A lone tryptophan, set in a helix among leucines, a valine and several arginines, marked the binding site on the target, an excisionase family DNA binding protein from Pseudonocardia. The binder was a nanobody, numbered here sequentially rather than by an antibody scheme. However plausible, all structures and binding effects described were computed, not measured.

Target sequence: MSSCGSSASNRIDPVADRAEHAAVGRPDDQPLLTTAELARRLNVTSGTVQRWVRTGRIRPTLVTPGNQFRFNLDDVLEQLSQPRKRPD

Starting nanobody: QVQLQESGGGLVQAGGSLRLSCAASAALSANTLTGWYRQAPGKERAAAAAALGPGGQVAADSVKGRFTISRDNAKNTVYLQMNSLKPEDTAVYYCAAMDLLDLERRYWGQGTQVTVSS

Modelled complex:
């Protein structure tokens, strides 16, 4: 269930990919991006994206078994638009 | 330092449309994430409604398909087109801009009231 869609298909049920806080169903309109692809889309360097993740400014949509980040572009833009670092 | 000034708010009936403008006092870079935030009556904090940056725009689920951001670099102005307005869209709307290369450099406008009556 969690690894791939089944050929019976169609249990449209949940997608639980990597535990509950990483399990995001694949939207049919938003491919996940690598760090390099995200950097290119945002016109920044991959090092900048890696720094954002390391400092907690953004969280990846998932982390592959090989420890590679994947991002949803809309989710990253939403996270960057939030005033998360407000001192309060 | 960049200053932002919103305009275009007002009273509108449900189902109507409004376009907000956000004029920047200086040119915004191509690496600028611009956004519109709104604070509804009784809420303590403003929430993001929509944002536009390199690579595209996003909108909160409650306004997706109804709100669209655009940017006119020749006029240093960002717009929020709001269609199919609902009473729950009533809020003070704020414009903000942030440089993606320097995330501590954020600029906020002063807000414009939008009231949607039924």
């Amino acid at each position: 269930m969690s690894s791939c869609g089944s050929s019976a298909s169609n249990r449209i049920d949940p997608v639980a990919d990597r535990a509950e806080h990483a399990a995001v169903g694949r939207p049919d309109d938003q491919p996940l991006l690598t760090t390099a692809e995200l950097a290119r889309r945002l016109n920044v360097t991959s090092g900048t994206v890696q720094r954002w993740v390391r400092t907690g400014r953004i969280r990846p949509t998932l982390v592959t078994p090989g420890n590679q980040f994947r991002f949803n572009l809309d989710d990253v833009l939403e996270q960057l638009s939030q005033p998360r670092k407000r001192p309060d | 330092q960049v200053q932002l000034q919103e305009s275009g708010g007002g009273l509108v009936q449900a189902g109507g449309s409004l376009r907000l403008s956000c004029a920047a006092s200086a040119a915004l870079s191509a690496n600028t994430l611009t956004g519109w935030y709104r604070q509804a009556p009784g809420k303590e904090r403003a929430a993001a409604a929509a944002a536009l940056g390199p690579g595209g725009q996003v909108a909160a689920d409650s306004v997706k398909g109804r709100f669209t951001i655009s940017r006119d670099n020749a006029k240093n102005t960002v717009y929020l087109q709001m269609n199919s307005l609902k009473p729950e869209d009533t809020a003070v709307y704020y414009c903000a801009a942030m440089d993606l290369l320097d995330l501590e450099r954020r600029y906020w406008g002063q807000g414009t009231q939008v009231t949607v009556s039924s």

At the outset, the nanobody's CDR1 met target Asn43, Leu80 and Ser81, and its CDR2 lay against Arg41, Leu42, Asp74 and Leu77. CDR3 covered the target's tryptophan, Trp52, and its neighbors. Each round applied replacements to the best design so far, the baseline, and was judged against it.

## Round 1

Val58→Lys/Leu100→Met/Leu103→Glu altered three hydrophobic binder residues. Val58 had rested on target Asp74 and Leu77, Leu100 on Trp52, and Leu103 on Trp52, Arg57 and Leu80. The variant came out behind in the prediction. No reliable pose emerged, perhaps because two charges had entered largely nonpolar contacts.

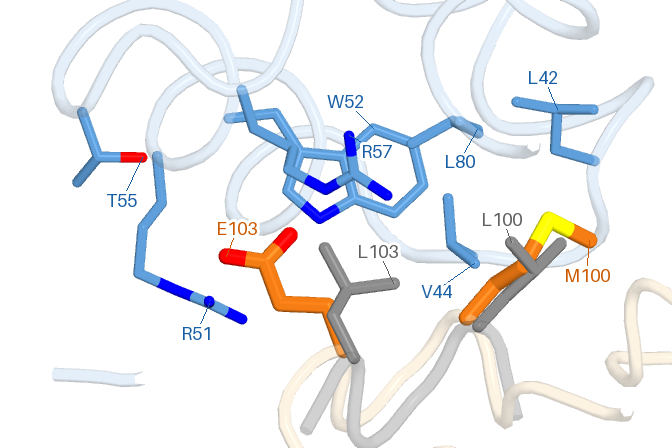
Leu103→Glu/Leu100→Met near target Val44, Trp52, Arg57 and Leu80, with old side chains gray, new ones orange and target residues blue. Each close-up shows one of several predicted models, with close polar atoms joined by dashes; the text goes by what most predictions agree on, which may be fewer bonds.

## Round 2

In Asn31→Arg/Leu103→Phe, the asparagine had hydrogen-bonded to the backbone of target Asn43, and the leucine had touched Trp52, Arg57 and Leu80. The calculation disfavored the pair and could not place the nanobody with confidence. Either larger side chain may have been hard to accommodate.

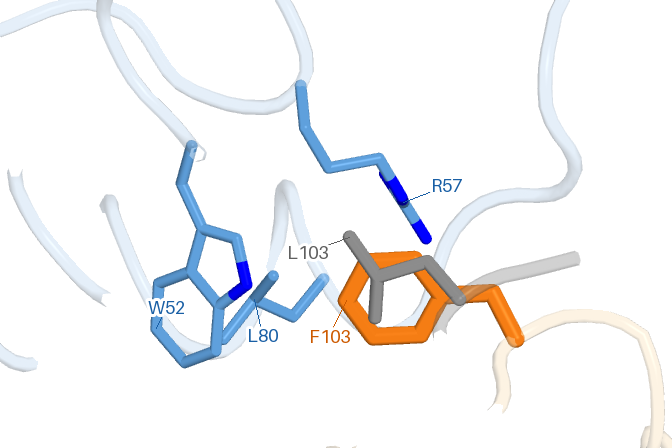
Leu103→Phe beside target Trp52, Arg57 and Leu80.

## Round 3

Arg105→Gln removed a CDR3 charge that had no lasting contact with the target. Predicted affinity was essentially unchanged, and the baseline was kept. Although the pose shifted, glutamine likewise found no partner, suggesting that this side chain mattered little.

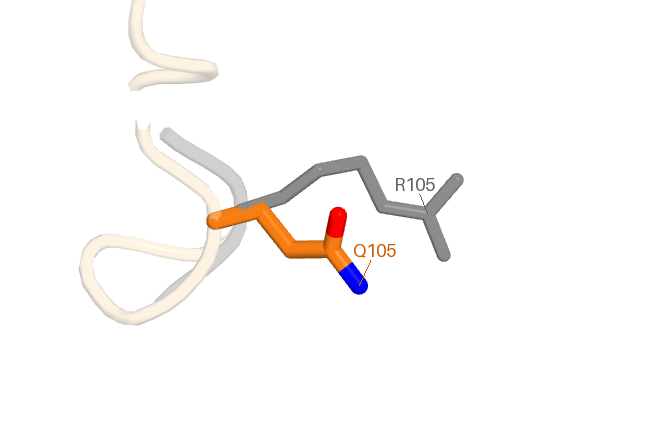
Arg105→Gln, with the old binder laid onto the new pose and no target residue near enough to draw.

## Round 4

Leu100→Phe/Leu101→Ser/Arg106→Lys changed CDR3 residues that had contacted target Trp52, Val44 and the Gln82 backbone, respectively. The modelled interaction got weaker, and the binding geometry was uncertain. Serine offers little nonpolar surface to a valine, but its effect could not be separated from the others.

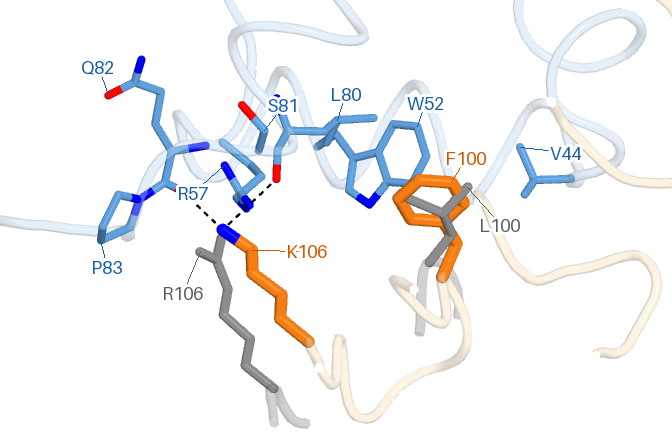
Arg106→Lys/Leu100→Phe with target Val44, Trp52 and Gln82.

## Round 5

Before Gly55→Asp/Val58→Arg/Leu100→Ile, the glycine had shared a backbone hydrogen bond with target Arg41, the valine had met Asp74 and Leu77, and the leucine Trp52. Predicted affinity was lower, with no dependable pose. Lost glycine flexibility or new charge in CDR2 may have contributed.

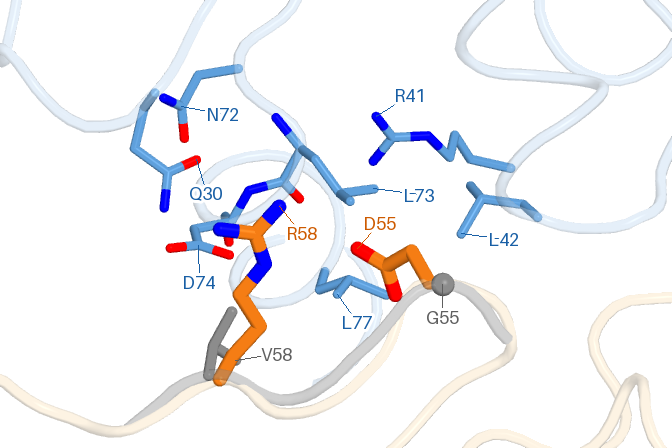
Val58→Arg/Gly55→Asp laid onto the earlier pose, near target Arg41, Asp74 and Leu77.

## Round 6

Asn31→Asp/Leu103→Pro/Glu104→Asp involved the binder's link to target Asn43, its leucine on Trp52, Arg57 and Leu80, and a glutamate without a steady partner. The set was disfavored by the calculation and gave no trustworthy complex. Proline could have both reduced packing and distorted CDR3.

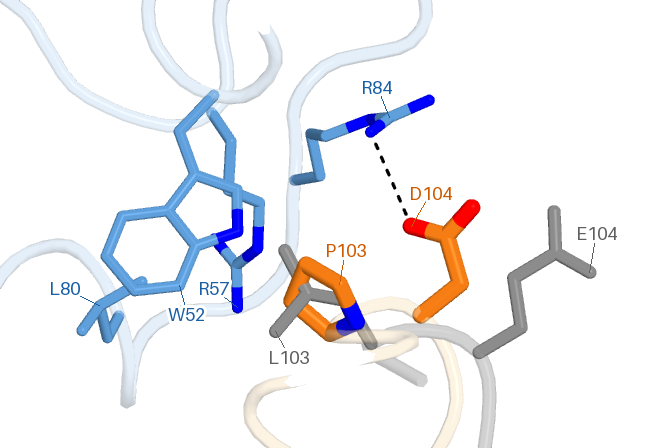
Leu103→Pro/Glu104→Asp beside target Trp52, Arg57, Leu80 and Arg84.

## Round 7

Asn31→Ser/Leu33→Ile/Ala51→Met came next. Binder Asn31 had bonded to target Asn43, Leu33 had lain against Leu80 and Ser81, and Ala51 had grazed Ser81. The variant fell behind in the prediction, leaving the starting design as the baseline. Without a credible pose, the cause remained unclear.

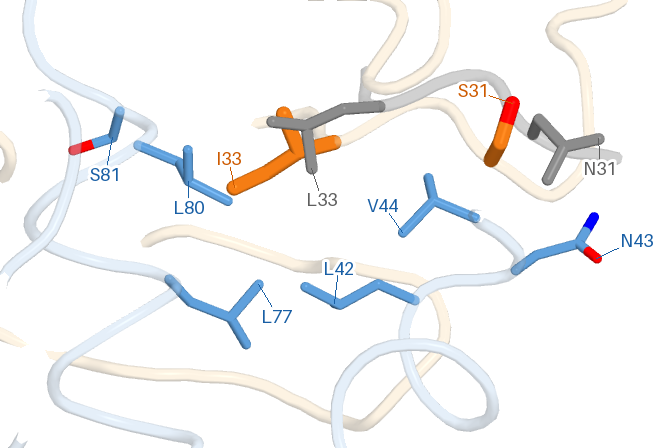
Leu33→Ile/Asn31→Ser near target Asn43, Leu80 and Ser81.

## Round 8

Gly56→Ile added a side chain where CDR2 had only brushed target Leu77. Predicted affinity was higher, and the variant became the baseline. Ile56 packed against Leu77 in a shifted pose, while binder Leu52 took over from Pro54 on target Leu42. Burying more of the helix's hydrophobic surface probably explained the gain.

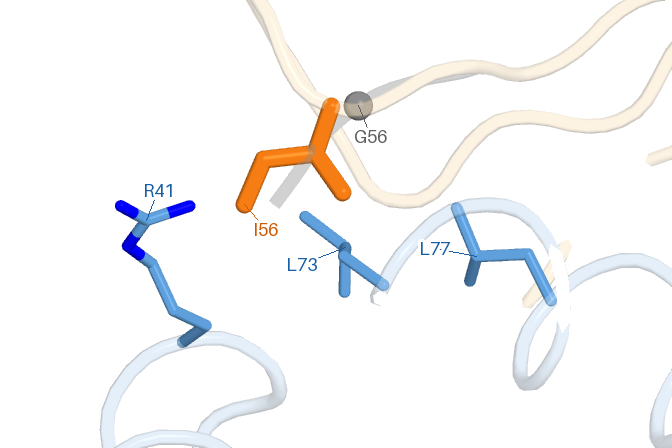
Gly56→Ile with target Arg41, Leu73 and Leu77.

## Round 9

In Gln57→Ser/Arg106→Trp, the glutamine had skimmed target Asp74 and Leu77. The arginine had hydrogen-bonded to the backbone of Leu80, Ser81 and Gln82, but sat near the like charge of target Arg57. The modelled interaction got stronger, and both replacements were carried forward.

Binder Ser57 stayed peripheral, whereas Trp106 lay across target Ser81, Gln82 and Pro83. Binder Trp108 also reached Pro83, and Met98 lost its packing on Leu80. Relief of repulsion and a broad aromatic contact were plausible causes, though neither replacement was tested alone.

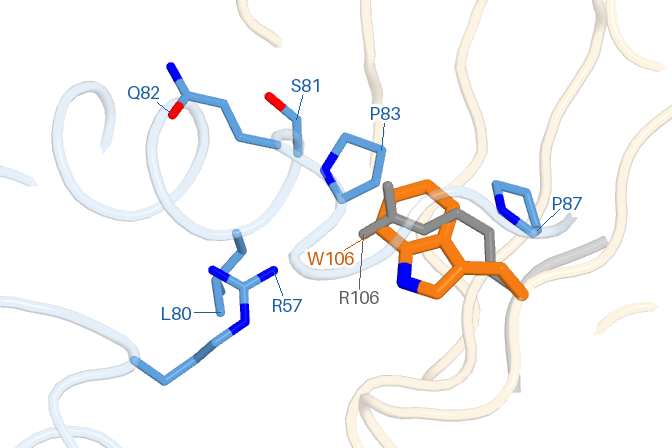
Arg106→Trp near target Arg57, Ser81, Gln82 and Pro83.

## Round 10

Asn31→Ile exchanged the amide bonded to the target's Asn43 backbone for a hydrocarbon. The prediction was about level, and the replacement was not adopted. Ile31 leaned on Asn43, while binder Leu101 lost target Val44 and Trp106 lost Gln82. Packing apparently could substitute for the hydrogen bond.

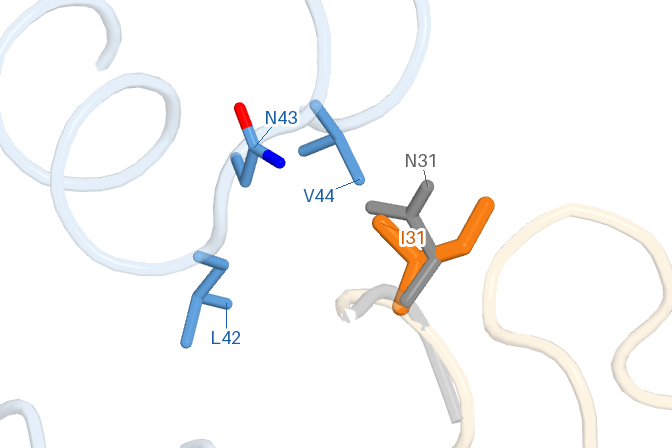
Asn31→Ile beside target Leu42, Asn43 and Val44.

## Round 11

Asn31→Pro replaced the same hydrogen-bonding partner of target Asn43. Predicted affinity was lower. Yet Pro31 touched Asn43 and Val44, and binder Leu52 and Met98 gained contacts with target Leu77 and Leu80, respectively. The contacts did not explain the result; proline may have strained the CDR1 backbone.

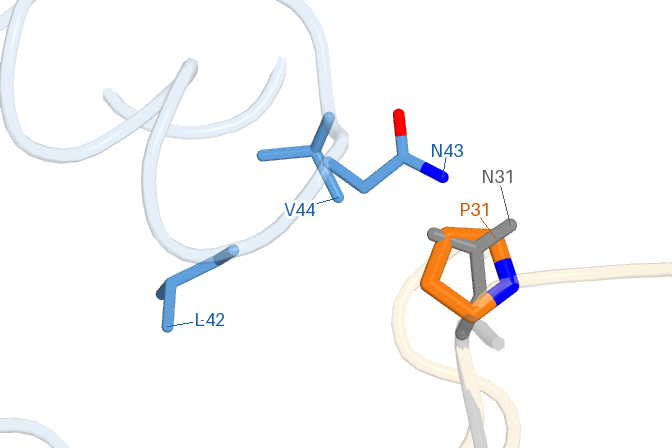
Asn31→Pro beside target Leu42, Asn43 and Val44.

## Round 12

Ser57→Ile/Val58→Phe enlarged a serine lightly touching target Asp74 and Leu77 and a valine seated on Leu77. The pair came out far behind in the prediction. Ile57 remained marginal, and Phe58 met Leu77 and Glu78. Nothing in these contacts accounted for the drop, although the ring may have been too bulky against the helix.

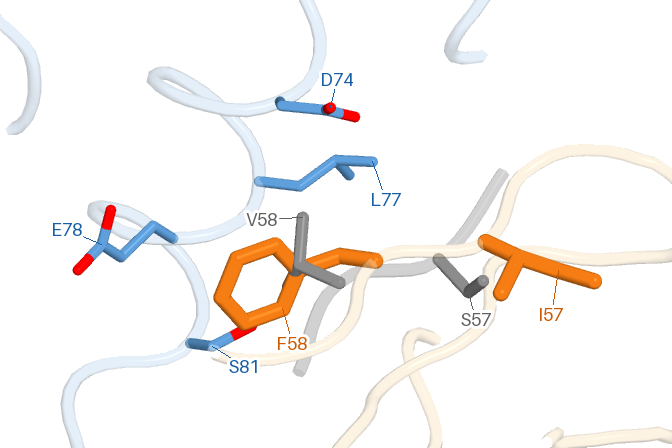
Val58→Phe/Ser57→Ile with target Asp74, Leu77 and Glu78.

## Round 13

Asn31→Arg/Leu100→Asp introduced charges where the binder had bonded to target Asn43 and covered Val44 and Trp52. The modelled interaction got much weaker. Arg31 scarcely reached Asn43, and Asp100 held no stable contact. The pose moved, taking binder Leu103 off target Trp52 and Arg57, and new contacts, including Leu101 on Trp52, did not compensate. Aspartate, costly to strip of water, probably suited this nonpolar patch poorly.

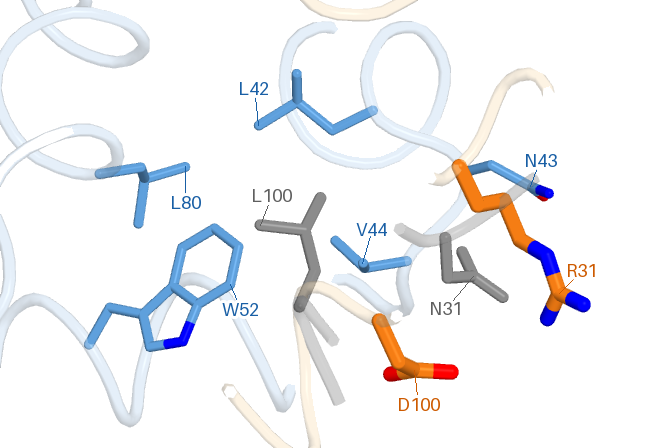
Asn31→Arg/Leu100→Asp near target Asn43, Val44 and Trp52.

## Round 14

In Pro54→Gly/Glu104→Asp/Trp106→Gln, the proline had no steady contact, the glutamate by now formed a salt bridge with target Arg84, and the tryptophan covered Ser81, Gln82 and Pro83. The calculation strongly disfavored the set. In a shifted pose, Gly54 remained free and Asp104 kept the bridge, but Gln106 merely grazed Arg84. Loss of the aromatic surface was the likeliest cause.

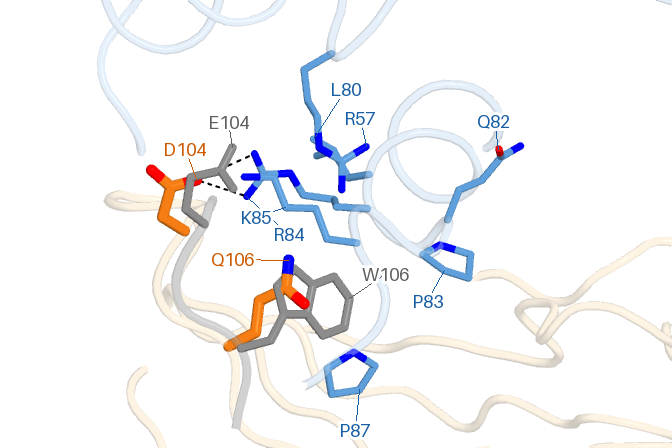
Trp106→Gln/Glu104→Asp with target Gln82, Pro83 and Arg84.

## Round 15

Leu100→Gln made the side chain on target Val44 and Trp52 polar at similar size. Predicted affinity was far lower, and no convincing pose remained. As a single replacement, it gave the clearest evidence that this patch called for a hydrophobic partner.

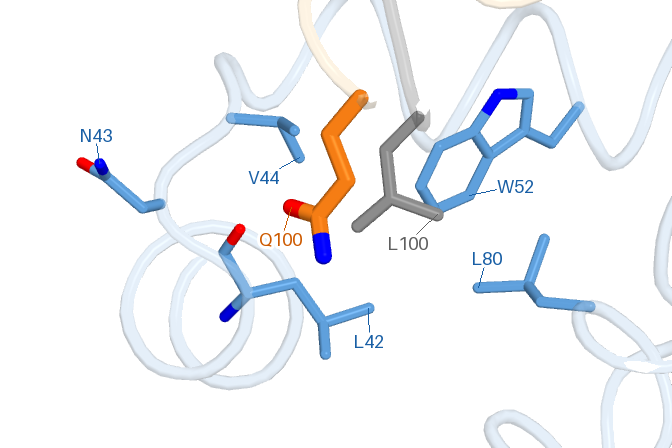
Leu100→Gln near target Val44, Trp52 and Leu80.

## Round 16

Ile56→Lys/Glu104→Gln altered the binder's packing on target Leu77 and its salt bridge with Arg84. The variant finished far behind in the prediction. Lys56 left Leu77 to lie along target Arg41 and bond to its backbone, while Gln104 had no regular partner. The new bond apparently could not offset the lost hydrophobic contact and charge pair.

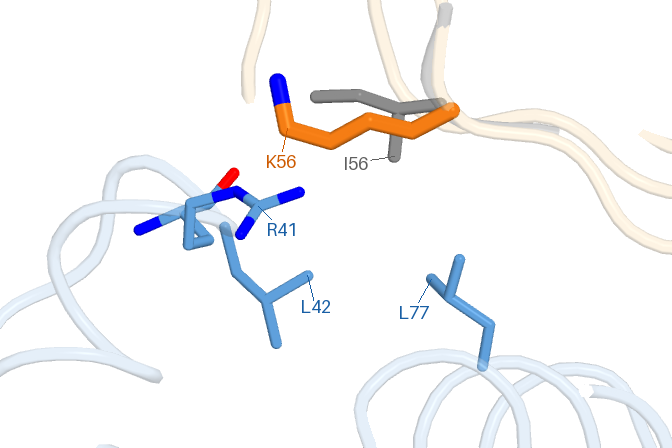
Ile56→Lys beside target Arg41, Leu42 and Leu77.

## Round 17

Met98→Val/Glu104→Asp shortened a methionine that had brushed target Arg57 and Leu80 and the glutamate paired with Arg84. The calculation favored the variant, which became the baseline. Val98 made no persistent contact, Asp104 bridged both Arg57 and Arg84, and binder Leu100 gained target Leu80. Better charge pairing or room freed by valine may have helped. The same aspartate had appeared in two disfavored sets, where its companions were probably responsible.

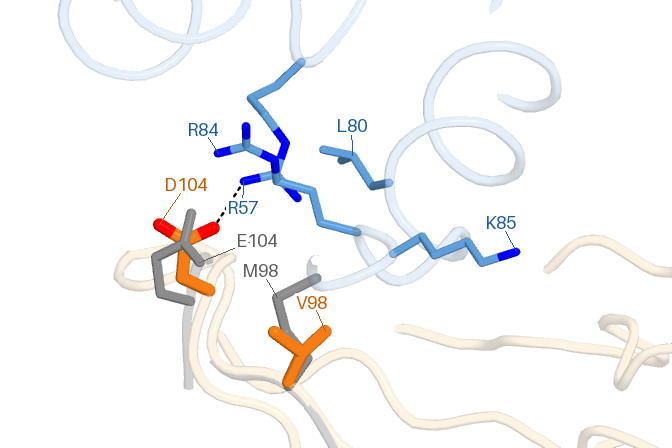
Glu104→Asp/Met98→Val with target Arg57, Leu80 and Arg84.

## Round 18

Leu33→Asn/Ile56→Pro changed the leucine on target Leu80 and Ser81 and the isoleucine on Leu77. The modelled interaction became far weaker, and the nanobody could not be reliably positioned. Both replacements likely withdrew nonpolar cover from the same helix, and proline may also have bent CDR2.

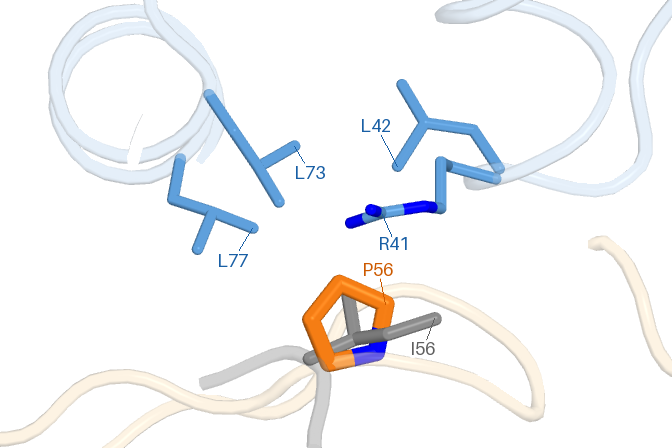
Ile56→Pro near target Arg41, Leu73 and Leu77.

## Round 19

Before Leu52→Val/Val58→Ile/Asp99→Ser, binder Leu52 had touched target Leu42, Val58 had met Asp74, Leu77 and Glu78, and Asp99 had lacked a steady partner. Predicted affinity was higher, and all three were kept.

Val52 and Ile58 retained those contacts. Binder Asn31 added packing on target Asn43 and Ile56 on Leu73, while Leu100 lost Leu80, Asp104 lost Arg84 and Trp106 lost Gln82. A closer aliphatic fit in CDR2 was a possible reason, but these mixed changes singled out no replacement.

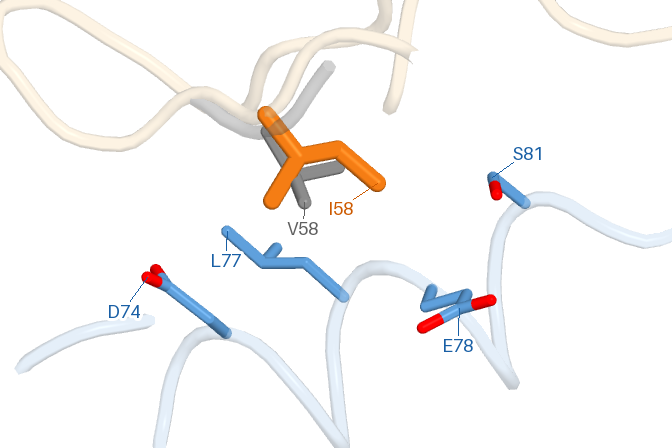
Val58→Ile beside target Asp74, Leu77, Glu78 and Ser81.

## The resulting design

The best design came from round 19. It was far ahead of the starting nanobody in the prediction, with a confidently modelled interface, and carried Leu52→Val/Gly56→Ile/Gln57→Ser/Val58→Ile in CDR2 and Met98→Val/Asp99→Ser/Glu104→Asp/Arg106→Trp in CDR3.

Its sequence: QVQLQESGGGLVQAGGSLRLSCAASAALSANTLTGWYRQAPGKERAAAAAAVGPGISIAADSVKGRFTISRDNAKNTVYLQMNSLKPEDTAVYYCAAVSLLDLDRWYWGQGTQVTVSS

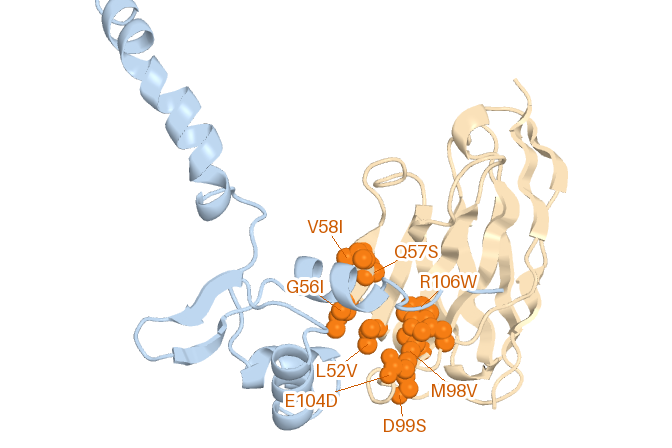
The whole final complex, with the target pale blue, the binder pale orange and side chains that differ from the start as orange spheres.

## What the predictions favored

The predictions favored aliphatic side chains over the target's hydrophobic surface. Binder Leu100, Leu101 and Leu103 covered the region around target Val44 and Trp52. Binder Leu33, Ile56 and Ile58 followed the target helix from Leu73 to Ser81, with Val52 on nearby Leu42.

Around this core, the preferred binder had an aromatic Trp106, joined by Trp108, on target Pro83, and an acidic residue at 104 within reach of target Arg57 or Arg84. Binder Tyr37 and Asn31 hydrogen-bonded to the target backbone, although isoleucine served about equally at 31.

The clearest things to avoid were a polar residue at binder position 100 and proline at 31. With less certainty, since they were tried only in combinations, the calculation also disfavored positive charge at 56 or 58, an aromatic ring at 58, polar residues at 33 or 103, proline at 56 or 103, and glutamine in place of Trp106.